# Designing a minibinder against fungal eIF5A

The surface this minibinder covered on fungal eukaryotic translation initiation factor 5A (eIF5A) was a stretch of beta strands and their adjoining loops. Like much of the outside of a soluble protein, it mixed charged, polar and nonpolar side chains.

Target sequence: MSDHEEDQHQVEAQGSSGASLTFPMQCSGLRKNGHVVIKGRPCKIVDMSTSKTGKHGHAKVHLVAIDIFTGKKLEDISPSTHNMDVPNVKRTEYTLMDIDDDFLNLLNADGTPKDDVKVPEGEIGAQIKKEFAEGKELTITVVAAMGEEQAIAVRAVSGN

Starting binder, 93 residues: SNEEELSEEEREERNREKAKQYLEKLRKMKEEGKYDKDEIWEIFYALLLMYPDEEELYNKLFKIFDRLKKGEGTLKELVEETIEVLEEFLASQ

Computed backbone of the complex, before any changes:
């Protein structure tokens, strides 16, 4: 009955399941603007549609989603009762202390440093560099999912 | 009446042609021994979307697709199984 590969998978799932970066949800429980894993990528759902096979068929869900880090569009189709993986997506705000060699030197609210986030490409990265060079106190929003992180927003702390 | 029947038959013929094209792509992968997970994923996505009303075909294809998503089995094994499923389906048409 037992298979070596199945035993190995069970051991990994049960022995290390507390480190899981995703959780299961029935496809029917997904919602637009929620998250789902497609092709191993954490994605934000931008469109959903449901079709039913024949009069007695089961509902099938068509998902269109955007990779939250690369911006690539990904699509998937699954029965509504099938379990999908949903990434745990965390958004954290940090104070920007310095920019060193294209990395953001960030400060947690508790005062601990975080220096492993790159300056993002594009407009957000340019804005961060410009406003920091202007001497502004900046708050950086970093999104994290499935072992990846990216700065996605910047705002100046109000001087009021 | 006749126009609607021809349109429906024409849609089914188009789907058969596309399914044969996908079968040929899978056969080429097997012949060359070169398997691209992204291309295989796109083939499954297209087939499952094309045949929502063919419950038996859909269930067989989705079982293989689910293994692809989970990384269970080799791409060679999954492609070979898919070829068999498609050949059986097209022969029944």
């Amino acid at each position: 009955m037992s298979d070596h590969e199945e035993d190995q998978h069970q051991v990994e799932a049960q022995g290390s399941s507390g480190a899981s970066l995703t959780f299961p949800m029935q496809c029917s429980g997904l919602r637009k603007n929620g998250h789902v894993v497609i092709k191993g990528r954490p994605c934000k759902i931008v469109d959903m549609s449901t079709s039913k096979t024949g009069k007695h068929g089961h509902a099938k869900v068509h998902l269109v989603a955007i990779d939250i880090f690369t911006g690539k569009k990904l699509e998937d189709i699954s029965p509504s009762t099938h379990n999908m993986d949903v990434p745990n997506v965390k958004r954290t705000e940090y104070t920007l202390m310095d920019i060193d060699d294209d990395f953001l030197n960030l400060l947690n609210a508790d005062g601990t440093p975080k220096d492993d986030v790159k300056v993002p490409e594009g407009e957000i990265g340019a804005q961060i560099k410009k406003e920091f060079a202007e001497g502004k106190e900046l708050t950086i929003t970093v999104v994290a999912a499935m072992g990846e992180e990216q700065a996605i927003a910047v705002r100046a702390v109000s001087g009021n | 009446s006749n126009e609607e029947e021809l349109s429906e038959e024409e849609r089914e013929e188009r789907n058969r042609e596309k399914a044969k094209q996908y079968l040929e792509k899978l056969r080429k992968m097997k012949e060359e021994g070169k398997y691209d997970k992204d291309e295989i994923w796109e083939i499954f996505y297209a087939l499952l979307l094309m045949y929502p009303d063919e419950e038996e075909l859909y269930n067989k294809l989705f079982k293989i697709f689910d293994r692809l998503k989970k990384g269970e089995g080799t791409l060679k094994e999954l492609v070979e199984e898919t070829i068999e499923v498609l050949e059986e389906f097209l022969a029944s048409q």

Every structure and outcome here was computed, with a predicted interface deciding each comparison and nothing measured at the bench. In each trial, a script made two mutations in the working design, meaning the best one so far. The model could not confidently place the starting binder on the target.

Trial 1. Per the model, binding after Asp53→Asn and Phe62→Glu moved downward relative to the starting design. The binder lost a negative charge in a loop and gained one in place of a ring on helix 3. Neither version docked reliably, so contacts could not explain the decline.

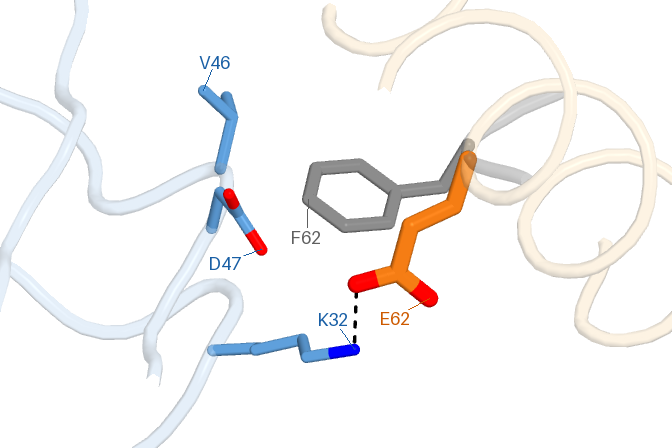
Phe62→Glu near target Lys32, Val46 and Asp47, with the old binder laid onto the new pose, the old side chain gray, the new one orange and target residues blue. Each close-up shows one of several predicted models, with close polar atoms joined by dashes; the text goes by what most predictions agree on, which may be fewer bonds.

Trial 2. With Tyr58→Lys and Phe62→Trp applied, predicted binding was reduced. One aromatic residue on the binder's helix 3 became positively charged and another grew larger. The placement stayed uncertain, and the pair was dropped.

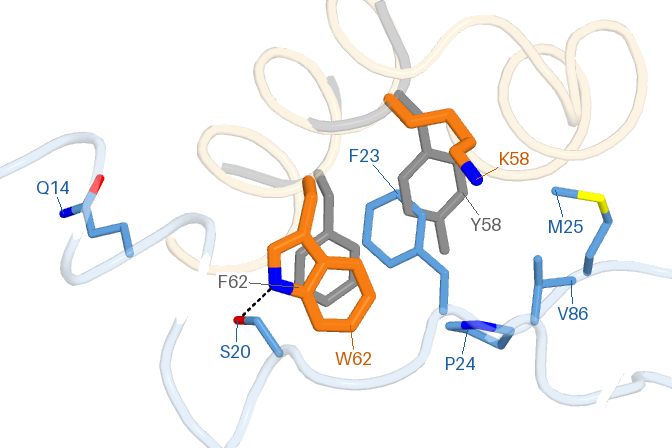
Phe62→Trp and Tyr58→Lys near target Phe23, Pro24 and Met25, with the old binder laid onto the new pose.

Trial 3. Asp53→Glu and Lys69→Leu: a worse binder in the prediction. These lengthened an acid in the binder's loop and made a charged helix 3 position nonpolar, again leaving no trustworthy contacts to interpret.

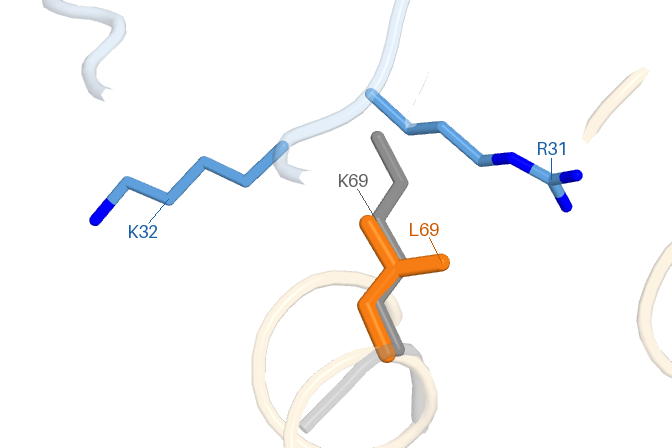
Lys69→Leu near target Arg31 and Lys32, with the old binder superimposed on the new pose.

Trial 4. Modelled binding after Glu42→Val and Tyr58→Leu fell below that of the working design. Aliphatic side chains replaced an acid on helix 2 and a ring on helix 3, but the binder found no definite site.

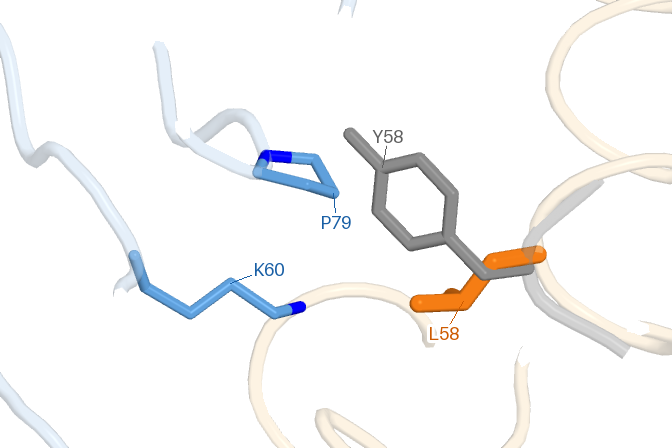
Tyr58→Leu near target Lys60 and Pro79, with the old binder laid onto the new pose.

Trial 5. With Phe65→His and Asp66→Lys in place, binding was expected to weaken. One helix 3 position became more polar and its neighbour reversed charge. Docking was too uncertain to suggest a cause.

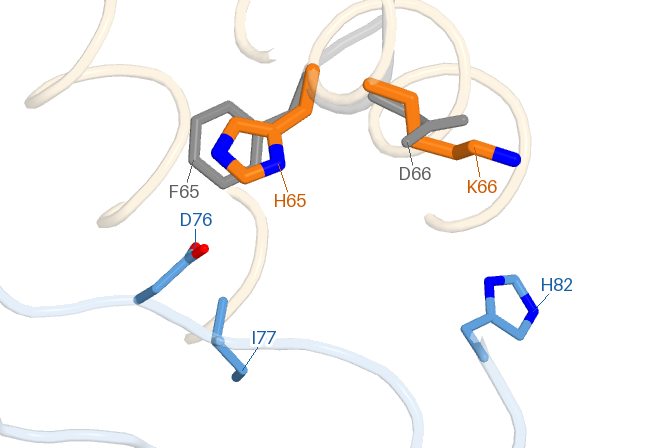
Phe65→His and Asp66→Lys with target Asp76, Ile77 and His82.

Trial 6. Trp41→Lys and Tyr58→Gln made a poorer predicted binder. Aromatic residues on helices 2 and 3 gave way to flexible, polar ones, still without a dependable pose. The starting sequence remained the working design.

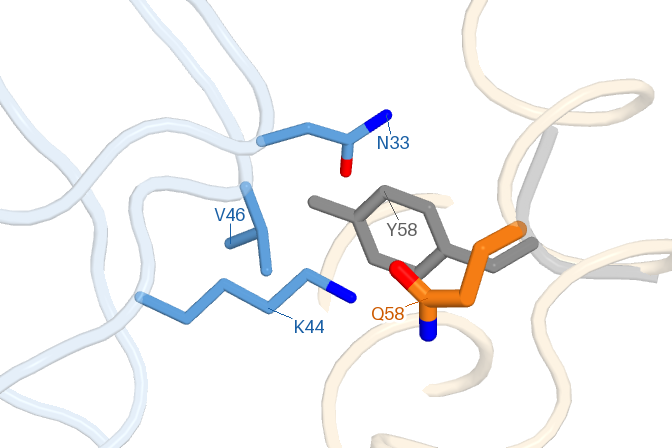
Tyr58→Gln near target Asn33, Lys44 and Val46, with the old binder superimposed on the new pose.

Trial 7. Per the model, binding after Tyr45→Val and Phe62→Glu moved sharply upward. The binder now had a well-defined position: its Val45, on helix 2, rested against target Glu75 and Ile77, while its Glu62, on helix 3, formed a salt bridge with target Lys60. The smaller valine may have let the helix approach the strands. Phe62→Glu had been part of a losing pair in trial 1, which hinted that the valine mattered, though neither mutation was tested alone. Both were carried forward.

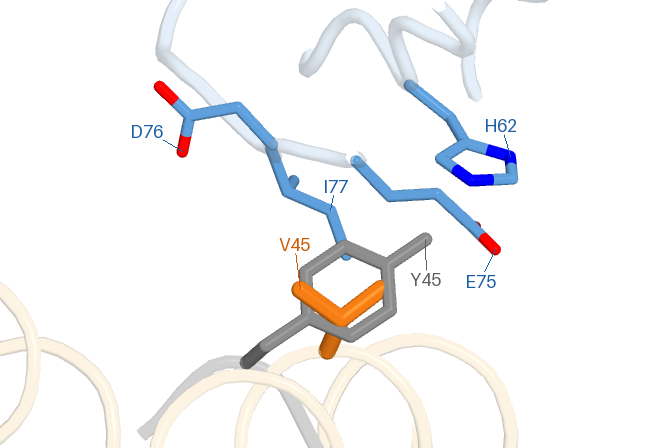
Tyr45→Val with target His62, Glu75, Asp76 and Ile77.

Trial 8. With Trp41→Arg and Tyr58→Thr applied, predicted binding was greatly reduced. Binder Trp41 had lain against target Ile38 and Lys39 and hydrogen-bonded to the backbone of Glu75, while binder Tyr58 had leaned on target Lys60. Without them, the placement became uncertain again. Broad rings can cover the hydrocarbon stem of a lysine, a job probably ill suited to a positive arginine or a short threonine.

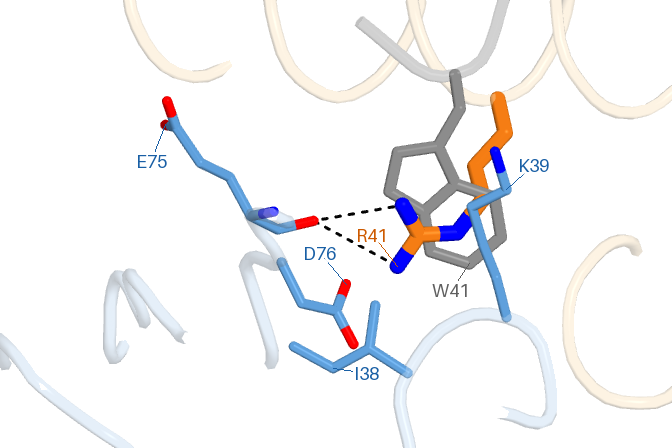
Trp41→Arg with target Ile38, Lys39, Glu75 and Asp76.

Trial 9. Glu62→Ser and Phe65→Tyr: a better binder, as modelled. On helix 3, Phe65 had only grazed target Asp76 and Ile77. Tyrosine, with its added hydroxyl, hydrogen-bonded to Asp76 and the Ile77 backbone and also nestled against Ile77. Binder Ser62 made no lasting contact, so these gains plausibly outweighed the lost salt bridge to target Lys60. Both mutations were kept.

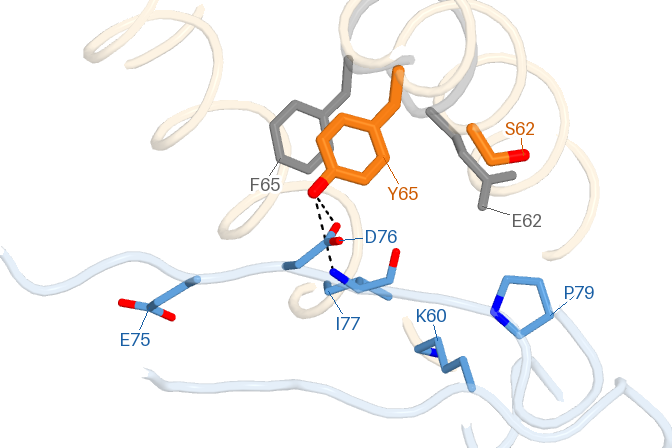
Phe65→Tyr and Glu62→Ser with target Lys60, Asp76 and Ile77.

Trial 10. Computed binding after Glu55→Leu and Tyr65→Phe dropped far below that of the working design. Binder position 55, on helix 3, touched target Thr53 with either side chain. Binder Phe65, however, lost both hydrogen bonds and again just brushed target Asp76 and Ile77. The missing hydroxyl was the likelier cause, although the leucine could have contributed.

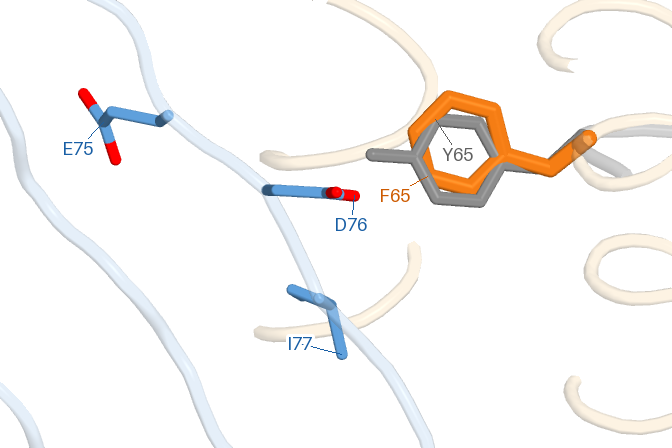
Tyr65→Phe with target Glu75, Asp76 and Ile77.

Trial 11. With Leu49→Arg and Asn59→Gln introduced, binding was predicted to be much weaker. On helix 2, Arg49 kept the leucine's contacts with target His62 and Ile77 and added a hydrogen bond to that histidine. Binder position 59 had no consistent partner either way. Meanwhile, binder Tyr65 lost its bond to the target's Ile77 backbone, suggesting that fitting in a long, charged side chain disturbed the interface nearby.

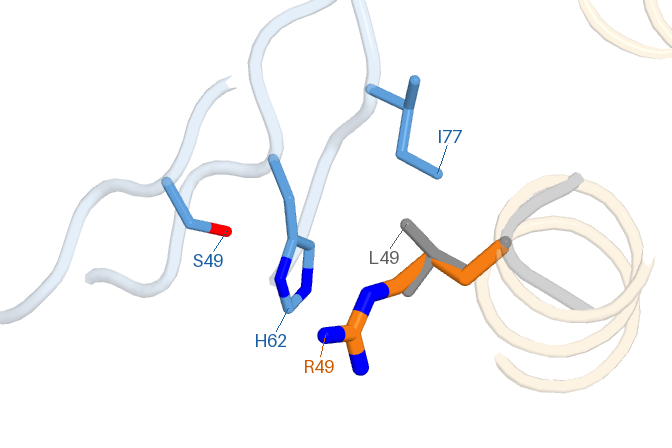
Leu49→Arg with target Ser49, His62 and Ile77.

Trial 12. Lys37→Phe and Ser62→Glu gave a better predicted binder. Neither old residue had engaged the target consistently. Now Phe37, on helix 2, lay against target Lys39, and binder Glu62 restored the salt bridge to target Lys60. Removing a positive charge and adding a negative one may also have suited this lysine-rich surface. Both joined the working design, their separate contributions unknown.

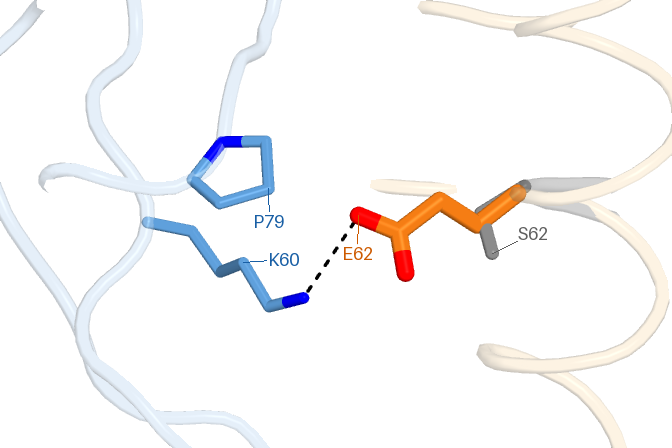
Ser62→Glu with target Lys60 and Pro79.

Trial 13. Per the model, binding after Asp38→Glu and Val45→Tyr moved steeply downward. On helix 2, Asp38 had formed salt bridges with target Lys39 and Lys72, and binder Val45 had fitted against target Glu75 and Ile77. The variant could no longer be placed reliably. Crowding by tyrosine would fit the uncertain docking of every design with Tyr45, but the longer acid may also have hurt.

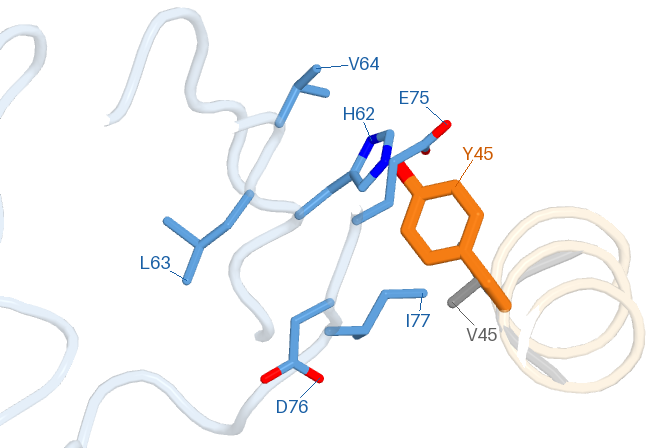
Val45→Tyr near target His62, Glu75 and Ile77, with the variant laid onto the earlier design's pose.

Trial 14. With Leu49→Glu and Asp53→Glu applied, modelled binding was reduced. Binder Glu49 touched and hydrogen-bonded to target His62, but sat near the like charge of target Glu75, and binder positions 48 and 49 both lost contact with target Ile77. The binder's loop residue 53 only skimmed target Gly54 in either form. Repulsion and lost nonpolar contact probably cost more than the hydrogen bond returned.

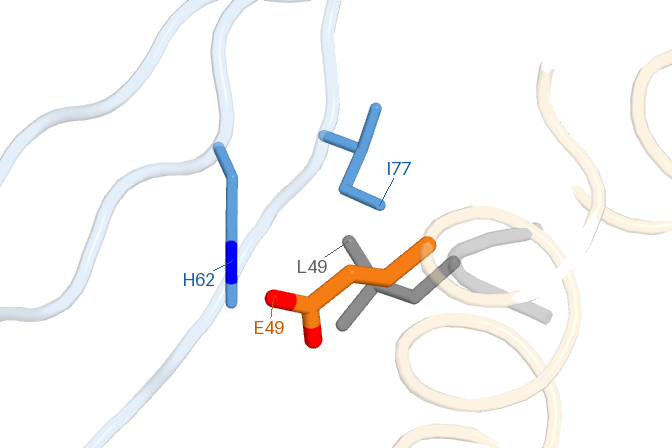
Leu49→Glu with target His62 and Ile77.

Trial 15. Glu55→Asp and Tyr58→Ile: a worse binder by the model's estimate. Binder residue 55 moved its contacts from target Thr53 and Gly54 to Gly54 and Lys55. Where binder Tyr58 had covered target Thr53 and Lys60, isoleucine scarcely reached the threonine. A new contact between binder Trp41 and target Asp76 apparently did not make up for the missing ring.

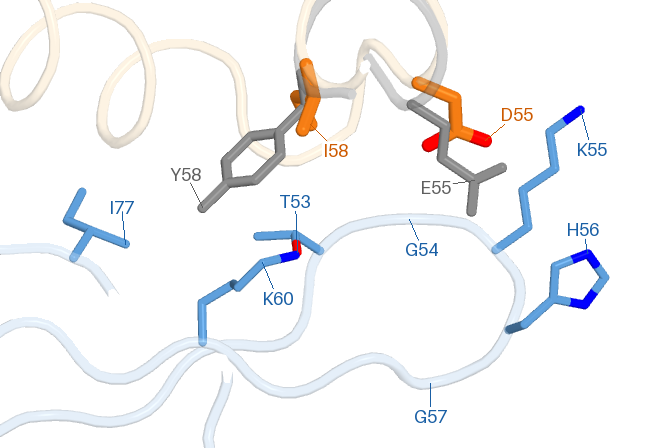
Glu55→Asp and Tyr58→Ile with target Thr53, Gly54, Lys55 and Lys60.

Trial 16. Predicted binding after Glu55→His and Glu62→Arg sank far below that of the working design. Binder His55 lost touch with target Thr53 and Gly54. Binder Arg62, perhaps repelled by target Lys60, traded the salt bridge for contact with target Pro79 and a hydrogen bond to the Ile77 backbone, which binder Lys69 no longer held. In the shifted pose, the backbones of binder Leu48 and Tyr51 hydrogen-bonded to target Lys60, and binder Asp53 to the backbone of target His58, without rescuing the design.

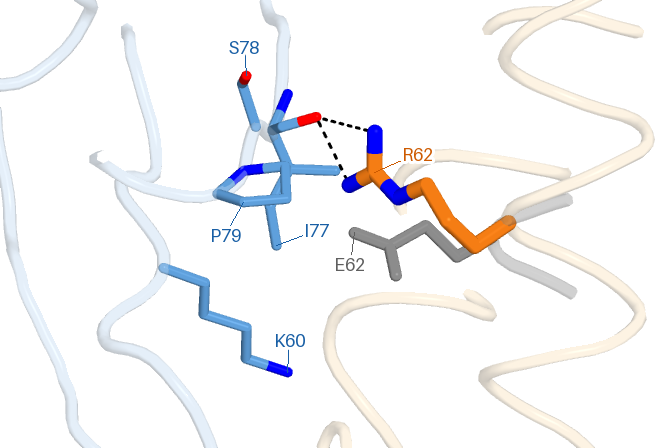
Glu62→Arg with target Lys60, Ile77, Ser78 and Pro79.

Trial 17. With Val45→Pro and Lys69→Glu applied, expected binding was greatly reduced. Binder Lys69 had paired with target Asp76 and hydrogen-bonded to the Ile77 backbone. The binder now took a different pose, with its Glu69 forming salt bridges to target Lys44 and Arg91 and its Pro45 making no stable contact. Proline may have distorted helix 2, and an acid facing target Asp76 would likely have disfavoured the earlier arrangement.

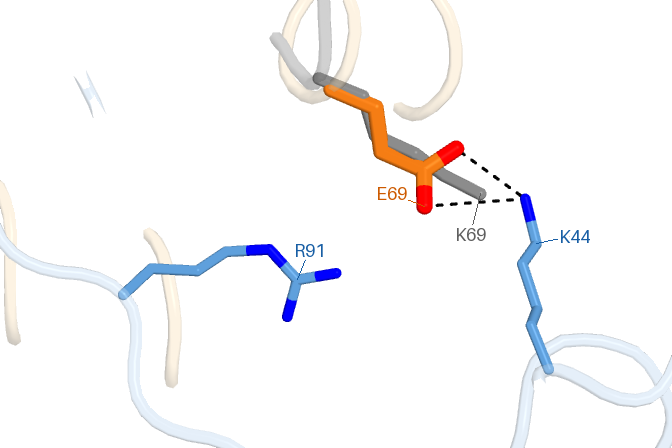
Lys69→Glu near target Lys44 and Arg91, with the old binder laid onto the new pose.

The best design overall came from trial 12 and carried Lys37→Phe, Tyr45→Val, Phe62→Glu and Phe65→Tyr. It had a confidently modelled interface and was predicted to bind far better than the start.

Final sequence: SNEEELSEEEREERNREKAKQYLEKLRKMKEEGKYDFDEIWEIFVALLLMYPDEEELYNKLEKIYDRLKKGEGTLKELVEETIEVLEEFLASQ

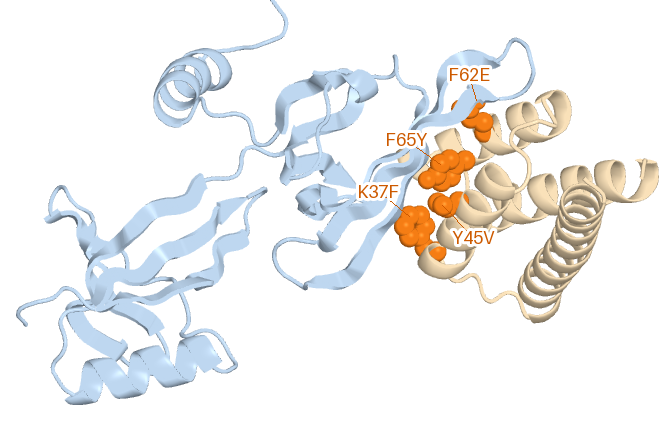
The whole final complex, with the target pale blue, the binder pale orange and the side chains that differ from the start as orange spheres.

The predictions favoured a binder that surrounded the target's Ile77 with nonpolar side chains and matched the charges nearby. On helix 2, that meant a compact Val45 together with Leu48 and Leu49, the last also meeting target His62. The rings of binder Phe37 and Trp41 covered target Lys39, with the tryptophan also reaching Ile38 and the Glu75 backbone. Binder Asp38 supplied an acid for target Lys39 and Lys72.

On helix 3, the model preferred an aromatic Tyr58 against target Thr53 and Lys60, and the best design offered that lysine an acidic Glu62, although serine was tolerated. The hydroxyl of binder Tyr65 and the positive charge of binder Lys69 suited target Asp76 and the Ile77 backbone. Near the turn between the helices, binder Pro52 made a backbone hydrogen bond with target Gly54, and binder Glu55 rested on target Thr53 and Gly54.

Because mutations came in pairs, the warnings are inferences. The predictions favoured avoiding tyrosine or proline at binder position 45, either charge at 49, charge reversals at 62 and 69, and the loss of the rings at 41 and 58 or the hydroxyl at 65.